# Nanobody edits against a Bacillota nucleotidyltransferase domain

The target is the polymerase beta nucleotidyltransferase domain-containing protein from Bacillota bacterium.

Target sequence: MNIMDLIDKNKKNIIKVAKKYNIEKVKVSALTKKGKKFKDKDIKLLISFNGENTLYDLLSFKKEINDILKRNIDVSTIESIHPDLRKHINETIEIL

Starting nanobody, numbered sequentially along the chain: EVQLVESGGGLVQAGGSLRLSCVASGIDSDDFYLAWYRQPPGNERDWVATIMFKMSQVADSVKGRFTVSRDNAKNTLYLQMNSLEPEDTATYYCWDLQSEIWGQGTLVTVSS

In silico complex, binder last:
Amino acid sequence: MNIMDLIDKNKKNIIKVAKKYNIEKVKVSALTKKGKKFKDKDIKLLISFNGENTLYDLLSFKKEINDILKRNIDVSTIESIHPDLRKHINETIEIL
Amino acid sequence: EVQLVESGGGLVQAGGSLRLSCVASGIDSDDFYLAWYRQPPGNERDWVATIMFKMSQVADSVKGRFTVSRDNAKNTLYLQMNSLEPEDTATYYCWDLQSEIWGQGTLVTVSS
């Protein structure tokens, strides 16, 4: 099953977990280099916390999402993405 | 070897509708990661919509008026544009996220 199908089918659960961790934004991104075929590992969730957070919060959210999806999807904060990749922020899909 | 060919543009009255097509060749239906951009006369390209496989999103400025769909059998991305306004006048481009190839564009002119 395509990773995007898994994300769509589990959208409500992803939102529920995001709210548990006080996450206000969740975006789906495929921020990879030109010409490379996208794989599951090239699909990321980009998140923004509402207020302060720890690395433990990020890793715990990532673990819960990966348990839901039965995949190893990467999760990063929107604020931590490399400036060169911010040009592609419009090509994301917002689920929260 | 990715090619994107847009079509469906034209002259339309304000309040009217158009459906744009982007025919993609050289990409698999599982790698369907495309976007619509538009370039108004004398301005930079603006993002309009993205599709990642079967999930899609449109820009806030066109939400409720524009929708995106795909036809897997034809490897085609559509942009359905309703309630068109003169401000929607632009050349519309299809863009492939994976290859970063642009189509040639299709002109939409919305008259009052």

All structures here are computational predictions, and each effect is calculated at the modelled interface rather than measured.

## Around the target's F38 and E91

The first mutant carries Y33Q in CDR1, and predicted affinity decreases sharply. In the starting design, which serves as the reference, the binder's Y33 rests against the target's M4 and F38. With glutamine, the complex cannot be modelled reliably. A flexible, polar amide is probably a poor substitute for a ring between these hydrophobic side chains.

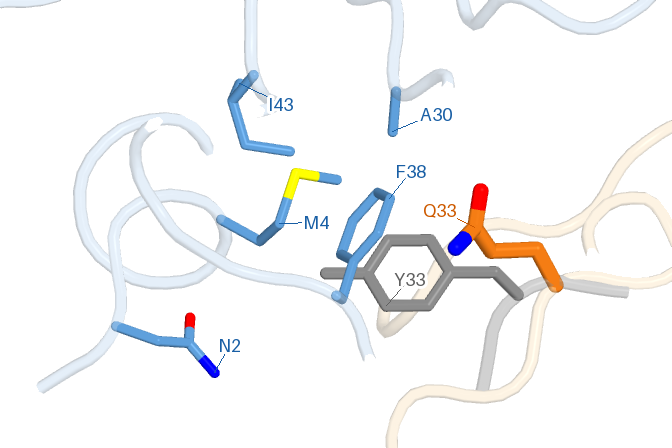
Y33Q near the target's M4, A30, F38 and I43, with the old side chain gray, the new one orange and target residues blue. Each close-up shows one of several predicted models, with close polar atoms joined by dashes; the text follows the consensus of the predictions, so the two can differ.

T50P in CDR2 together with L97E in CDR3 is predicted to be severely damaging. Both original residues touch the target's E91, and L97 also meets its F38, but the mutant has no dependable binding position. Proline may distort the strand, while glutamate would put a negative charge beside the acidic E91. Either could be responsible.

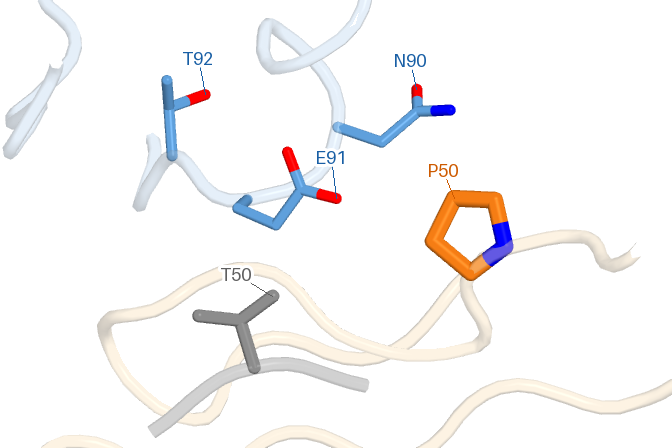
T50P, laid onto the earlier design's pose, beside the target's N90, E91 and T92.

Q98G in CDR3 is predicted to stabilize the complex, and this mutant becomes the reference. The glutamine lay along the target's K36, K37 and F38 and formed hydrogen bonds to the backbone of G35 and F38. Glycine only grazes the target's T32, K33 and F38, while the binder's T50 gains a hydrogen bond to the target's E91 backbone. The local losses do not explain the gain, though removing the side chain may let the rest of the binder seat better.

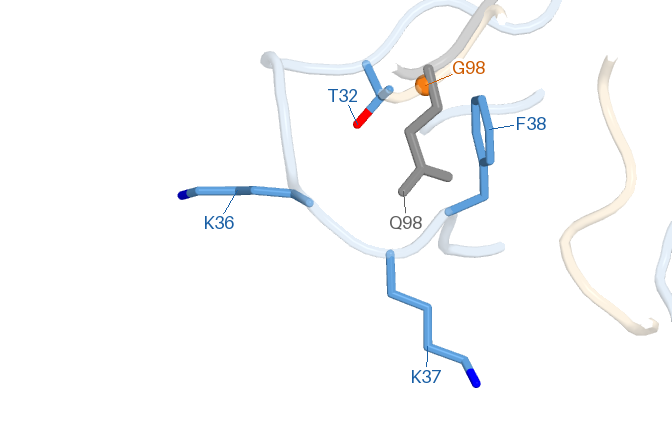
Q98G with the target's T32, K36, K37 and F38.

## The patch around the target's M4

Combining M52L and F53G in CDR2 lowers predicted affinity by a wide margin. The binder's M52 reached across the target's M4, V28, S29, A30, T92 and I93, whereas the shorter, branched leucine meets only M4 and I93. F53 covered the target's N2, M4 and D5, and glycine hardly reaches M4. Although the binder's M55 picks up the target's I7 and V28, the pair probably leaves too much hydrophobic surface uncovered.

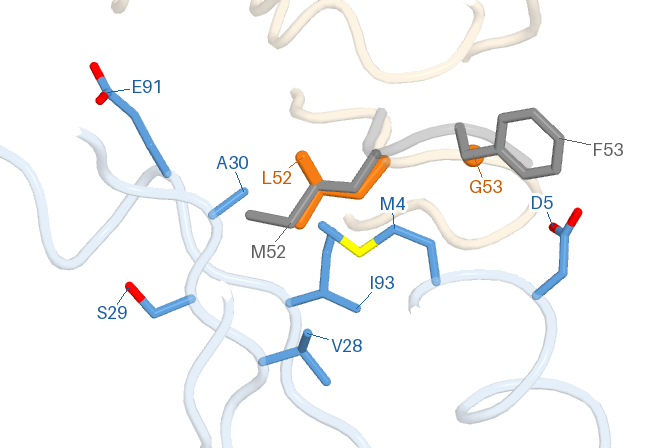
M52L and F53G with the target's M4, D5, V28, S29, A30 and I93.

The next mutant pairs M52F with W95H in CDR3 and is predicted to destabilize the complex. Phenylalanine keeps most of methionine's partners and adds the target's I43, but the binder's Y33 loses both M4 and I43, perhaps displaced by the new ring. The smaller histidine fails to maintain tryptophan's contact with the target's E91. A new salt bridge from the binder's K54 to the target's D5 does not appear to compensate.

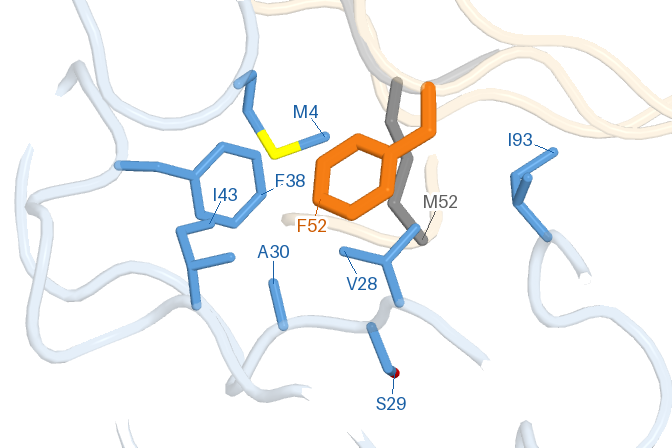
M52F among the target's M4, V28, S29, A30, F38, I43 and I93.

With D30N in CDR1 and F53L, predicted affinity falls steeply. The backbone hydrogen bond from the binder's position 30 to the target's N2 disappears, as does the bond from the binder's T50 to the target's E91. Leucine retains the target's M4 but gives up N2 and D5. A broad, flat ring may suit this surface better, although the two edits are not tested separately.

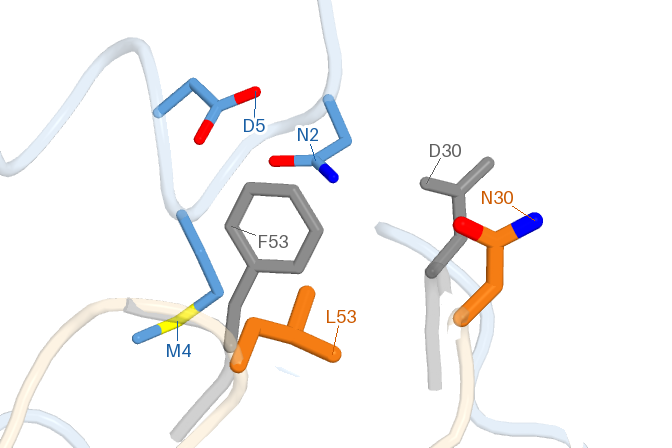
F53L and D30N near the target's N2, M4 and D5.

## The target's F38–D40 loop and its surroundings

D31Y in CDR1 with S56T in CDR2 is predicted to be advantageous, and both edits enter the reference. The binder's D31 touched the target's K37 and F38. Tyrosine lies against F38 and K39 and forms hydrogen bonds with D40, including its backbone. T56, like serine, only brushes the target's I93. Elsewhere, the binder's L97 settles against the target's F38 and E91, and its T50 switches backbone partners from E91 to N90. The contacts point toward tyrosine, which offers both a ring and a hydrogen-bond donor, but no mutant isolates it.

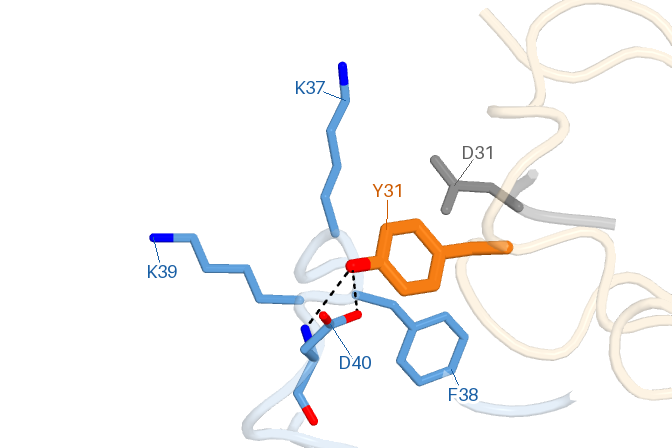
D31Y with the target's K37, F38, K39 and D40.

A35S in CDR1 plus L97F is predicted to be strongly damaging. Alanine's faint contact with the target's E91 fades with serine. Phenylalanine leaves leucine's place against the target's F38 and E91 and meets A30 and H88 instead. The binder's Y33 also loses the target's M4 and I43. The larger ring may fit poorly and disturb its neighbours, at a cost that new contacts elsewhere do not repay.

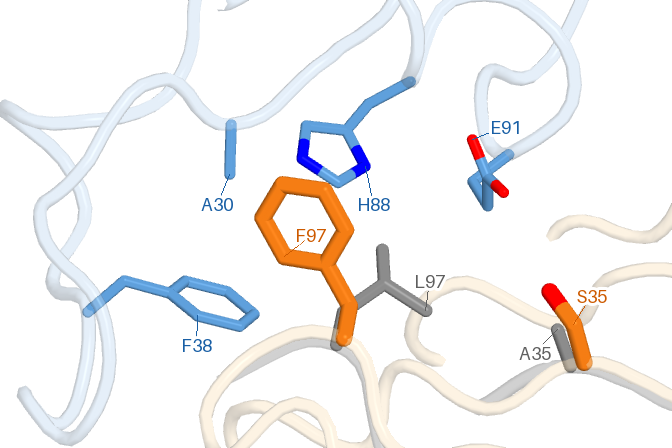
L97F and A35S with the target's A30, F38, H88 and E91.

Predicted affinity decreases greatly when Y31L is combined with L97I. Leucine at 31 still touches the target's F38, but it loses K39 and has no hydroxyl to bond with D40. Isoleucine at 97 keeps the same target partners, F38 and E91. The visible loss is therefore at 31, though a cost from isoleucine's different branching cannot be excluded.

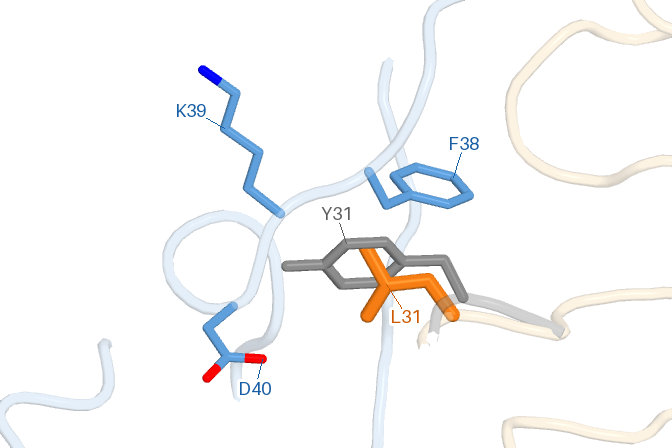
Y31L beside the target's F38, K39 and D40.

## The edges near the target's D8 and K34

M55S in CDR2 is predicted to destabilize the complex. Methionine spanned the target's M4, D8 and I93, and the short serine reaches only I93. The binder's Y33 also loses the target's M4, and its T50 loses the bond to N90. Reduced hydrophobic coverage is a plausible cause.

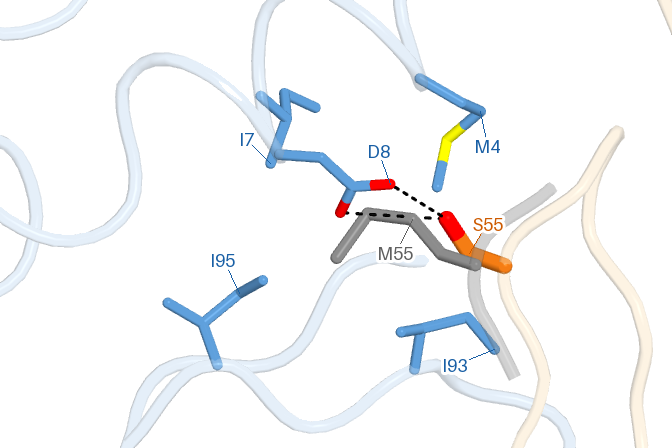
M55S with the target's M4, I7, D8, I93 and I95.

When M55S is accompanied by E100K in CDR3, predicted affinity increases over the reference, and both edits are carried forward. S55 again touches only the target's I93. The binder's E100 merely skimmed the target's K34 and H88, whereas lysine forms a hydrogen bond to the T32 backbone and lies along K34 and G35. The binder's G98 gains a backbone hydrogen bond with the target's K36, and its T50 returns to the E91 backbone.

Because M55S alone is unfavorable, the credit goes to E100K in this background. A positive charge beside a lysine-rich loop might seem unsuitable, but lysine's reach and its ability to donate to a backbone carbonyl seem to matter more.

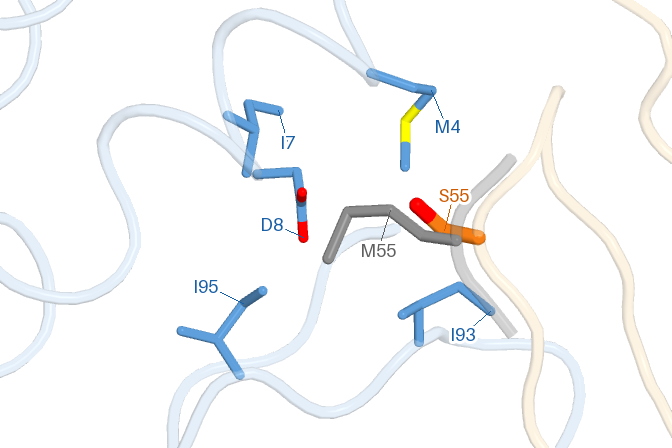
M55S in the double mutant, with the target's M4, I7, D8, I93 and I95.

## Across the three CDRs

Y31R with T50V is predicted to destabilize the complex severely. In the reference, the binder's Y31 holds the target's F38–D40 stretch, while T50 bonds to the target's E91 backbone and touches I93. The mutant yields no trustworthy arrangement, so its contacts cannot be read. Arginine lacks tyrosine's aromatic ring and valine lacks threonine's hydroxyl, and either loss could matter.

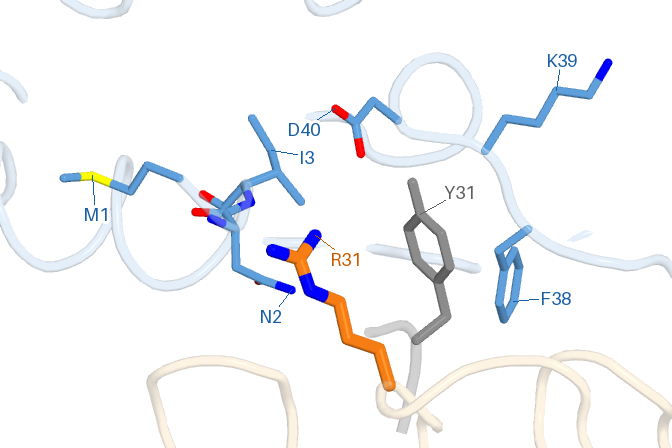
Y31R, laid onto the earlier design's pose, near the target's N2, I3, F38, K39 and D40.

For Y33R with L97G, the prediction is a large drop in affinity. The binder's Y33 sat among the target's M4, A30, F38 and I43. Arginine keeps only A30, adding a hydrogen bond to its backbone. Glycine gives up leucine's fit against the target's F38 and E91 for glancing contact with T32 and E91. The binder's Y31 also loses the target's K39 and D40 backbone. Together the edits probably strip too much nonpolar contact from around F38.

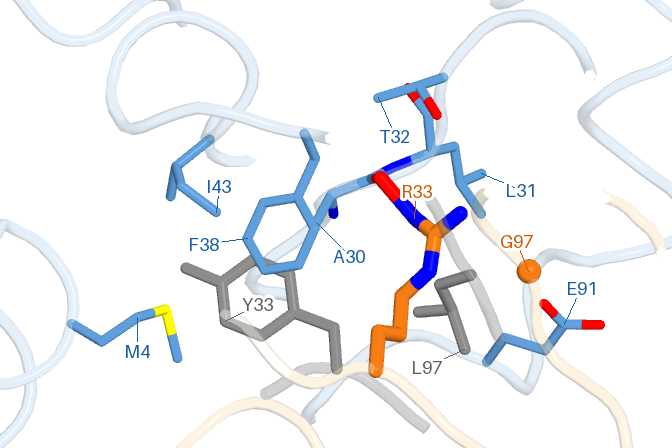
Y33R and L97G with the target's M4, A30, T32, F38, I43 and E91.

G98F is predicted to be damaging. Phenylalanine adds contact with the target's G35, K36 and F38, and the backbone hydrogen bond moves from K36 to G35. The whole binder shifts, gaining some contacts but losing those from its D30 to the target's N2 and from its Y31 to K39 and the D40 backbone. As with glutamine, a larger residue here touches more of the loop yet fares worse than glycine, which suggests that bulk interferes with the overall fit.

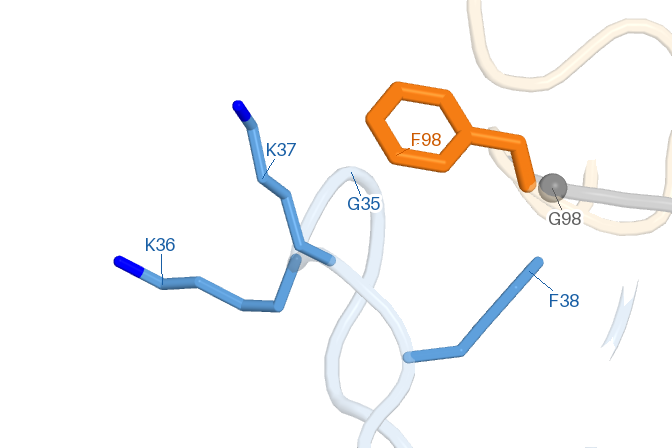
G98F with the target's G35, K36, K37 and F38, the old binder laid onto the new pose.

The pair Y33W and S55T sharply decreases predicted affinity. The reference has Y33 among the target's M4, A30, F38 and I43, and S55 against I93, but the mutant cannot be placed on the target with any certainty. Tryptophan may be too large for tyrosine's space, although the threonine could also contribute.

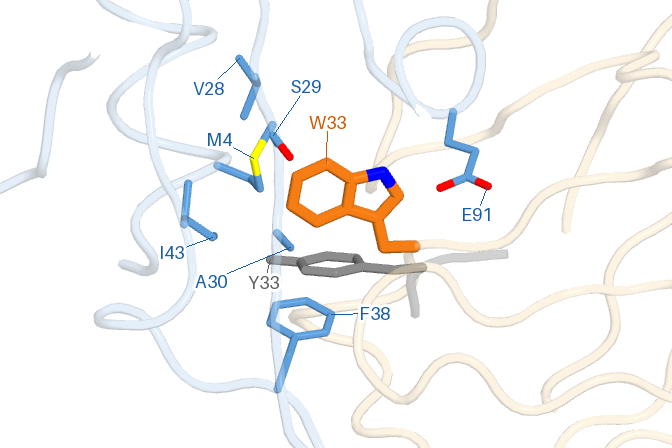
Y33W among the target's M4, V28, S29, A30, F38, I43 and E91.

F53R combined with W95Y is predicted to be highly damaging. Arginine trades the ring's coverage of the target's N2, M4 and D5 for a salt bridge to D5. Tyrosine touches the target's E91 without making tryptophan's hydrogen bond. The binder moves, and its Y31, Y33 and M52 lose the target's D40 backbone, A30 and V28, respectively. The salt bridge and a new bond from the binder's S55 to the target's D8 seem insufficient to offset this.

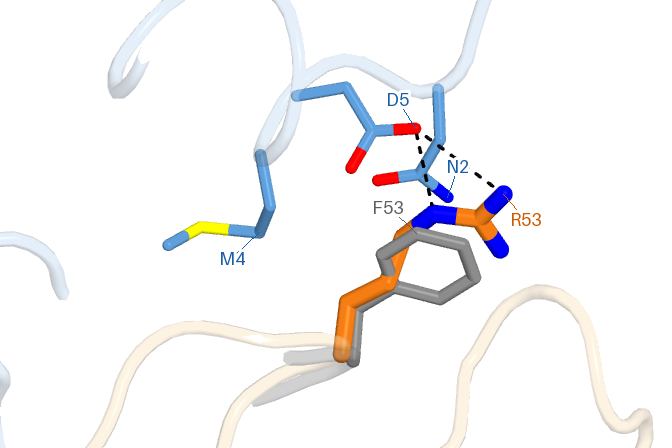
F53R with the target's N2, M4 and D5.

## What this target wants from a binder

The best design carries D31Y, M55S, S56T, Q98G and E100K. Its interface is modelled with confidence, and its predicted affinity is far higher than that of the starting nanobody.

Final sequence: EVQLVESGGGLVQAGGSLRLSCVASGIDSDYFYLAWYRQPPGNERDWVATIMFKSTQVADSVKGRFTVSRDNAKNTLYLQMNSLEPEDTATYYCWDLGSKIWGQGTLVTVSS

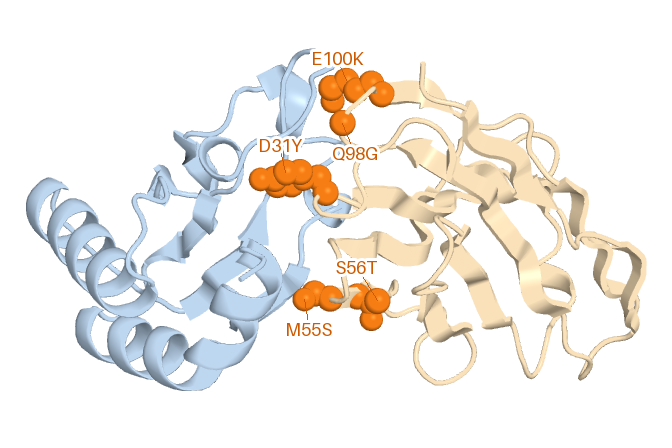
The whole final complex, with the target pale blue, the binder pale orange and side chains that differ from the start as orange spheres.

The predictions favor closely fitted hydrophobic side chains over the target's M4, V28, F38, I43 and I93. On the binder, that means tyrosine at 33, flexible methionine at 52, phenylalanine at 53 and leucine at 97. Among these, only position 33 is edited alone, so the other preferences rest on paired edits.

Around the target's E91, the favored design keeps hydrogen-bond donors at the binder's Y37, T50 and W95, with W47 alongside and Q57 bonding to the target's E94 backbone. Y37, W47 and Q57 are never varied. Along the target's T32–D40 loop, the predictions favor tyrosine at binder position 31 to reach D40, glycine at 98, and lysine at 100 to reach the T32 backbone. Serine at 55 and threonine at 56 have no demonstrated benefit of their own, and methionine at 55 is never tested alongside K100.

The predictions argue against bulk at 98, against shrinking or enlarging the fitted hydrophobic residues, and against trading their coverage for an isolated salt bridge or hydrogen bond.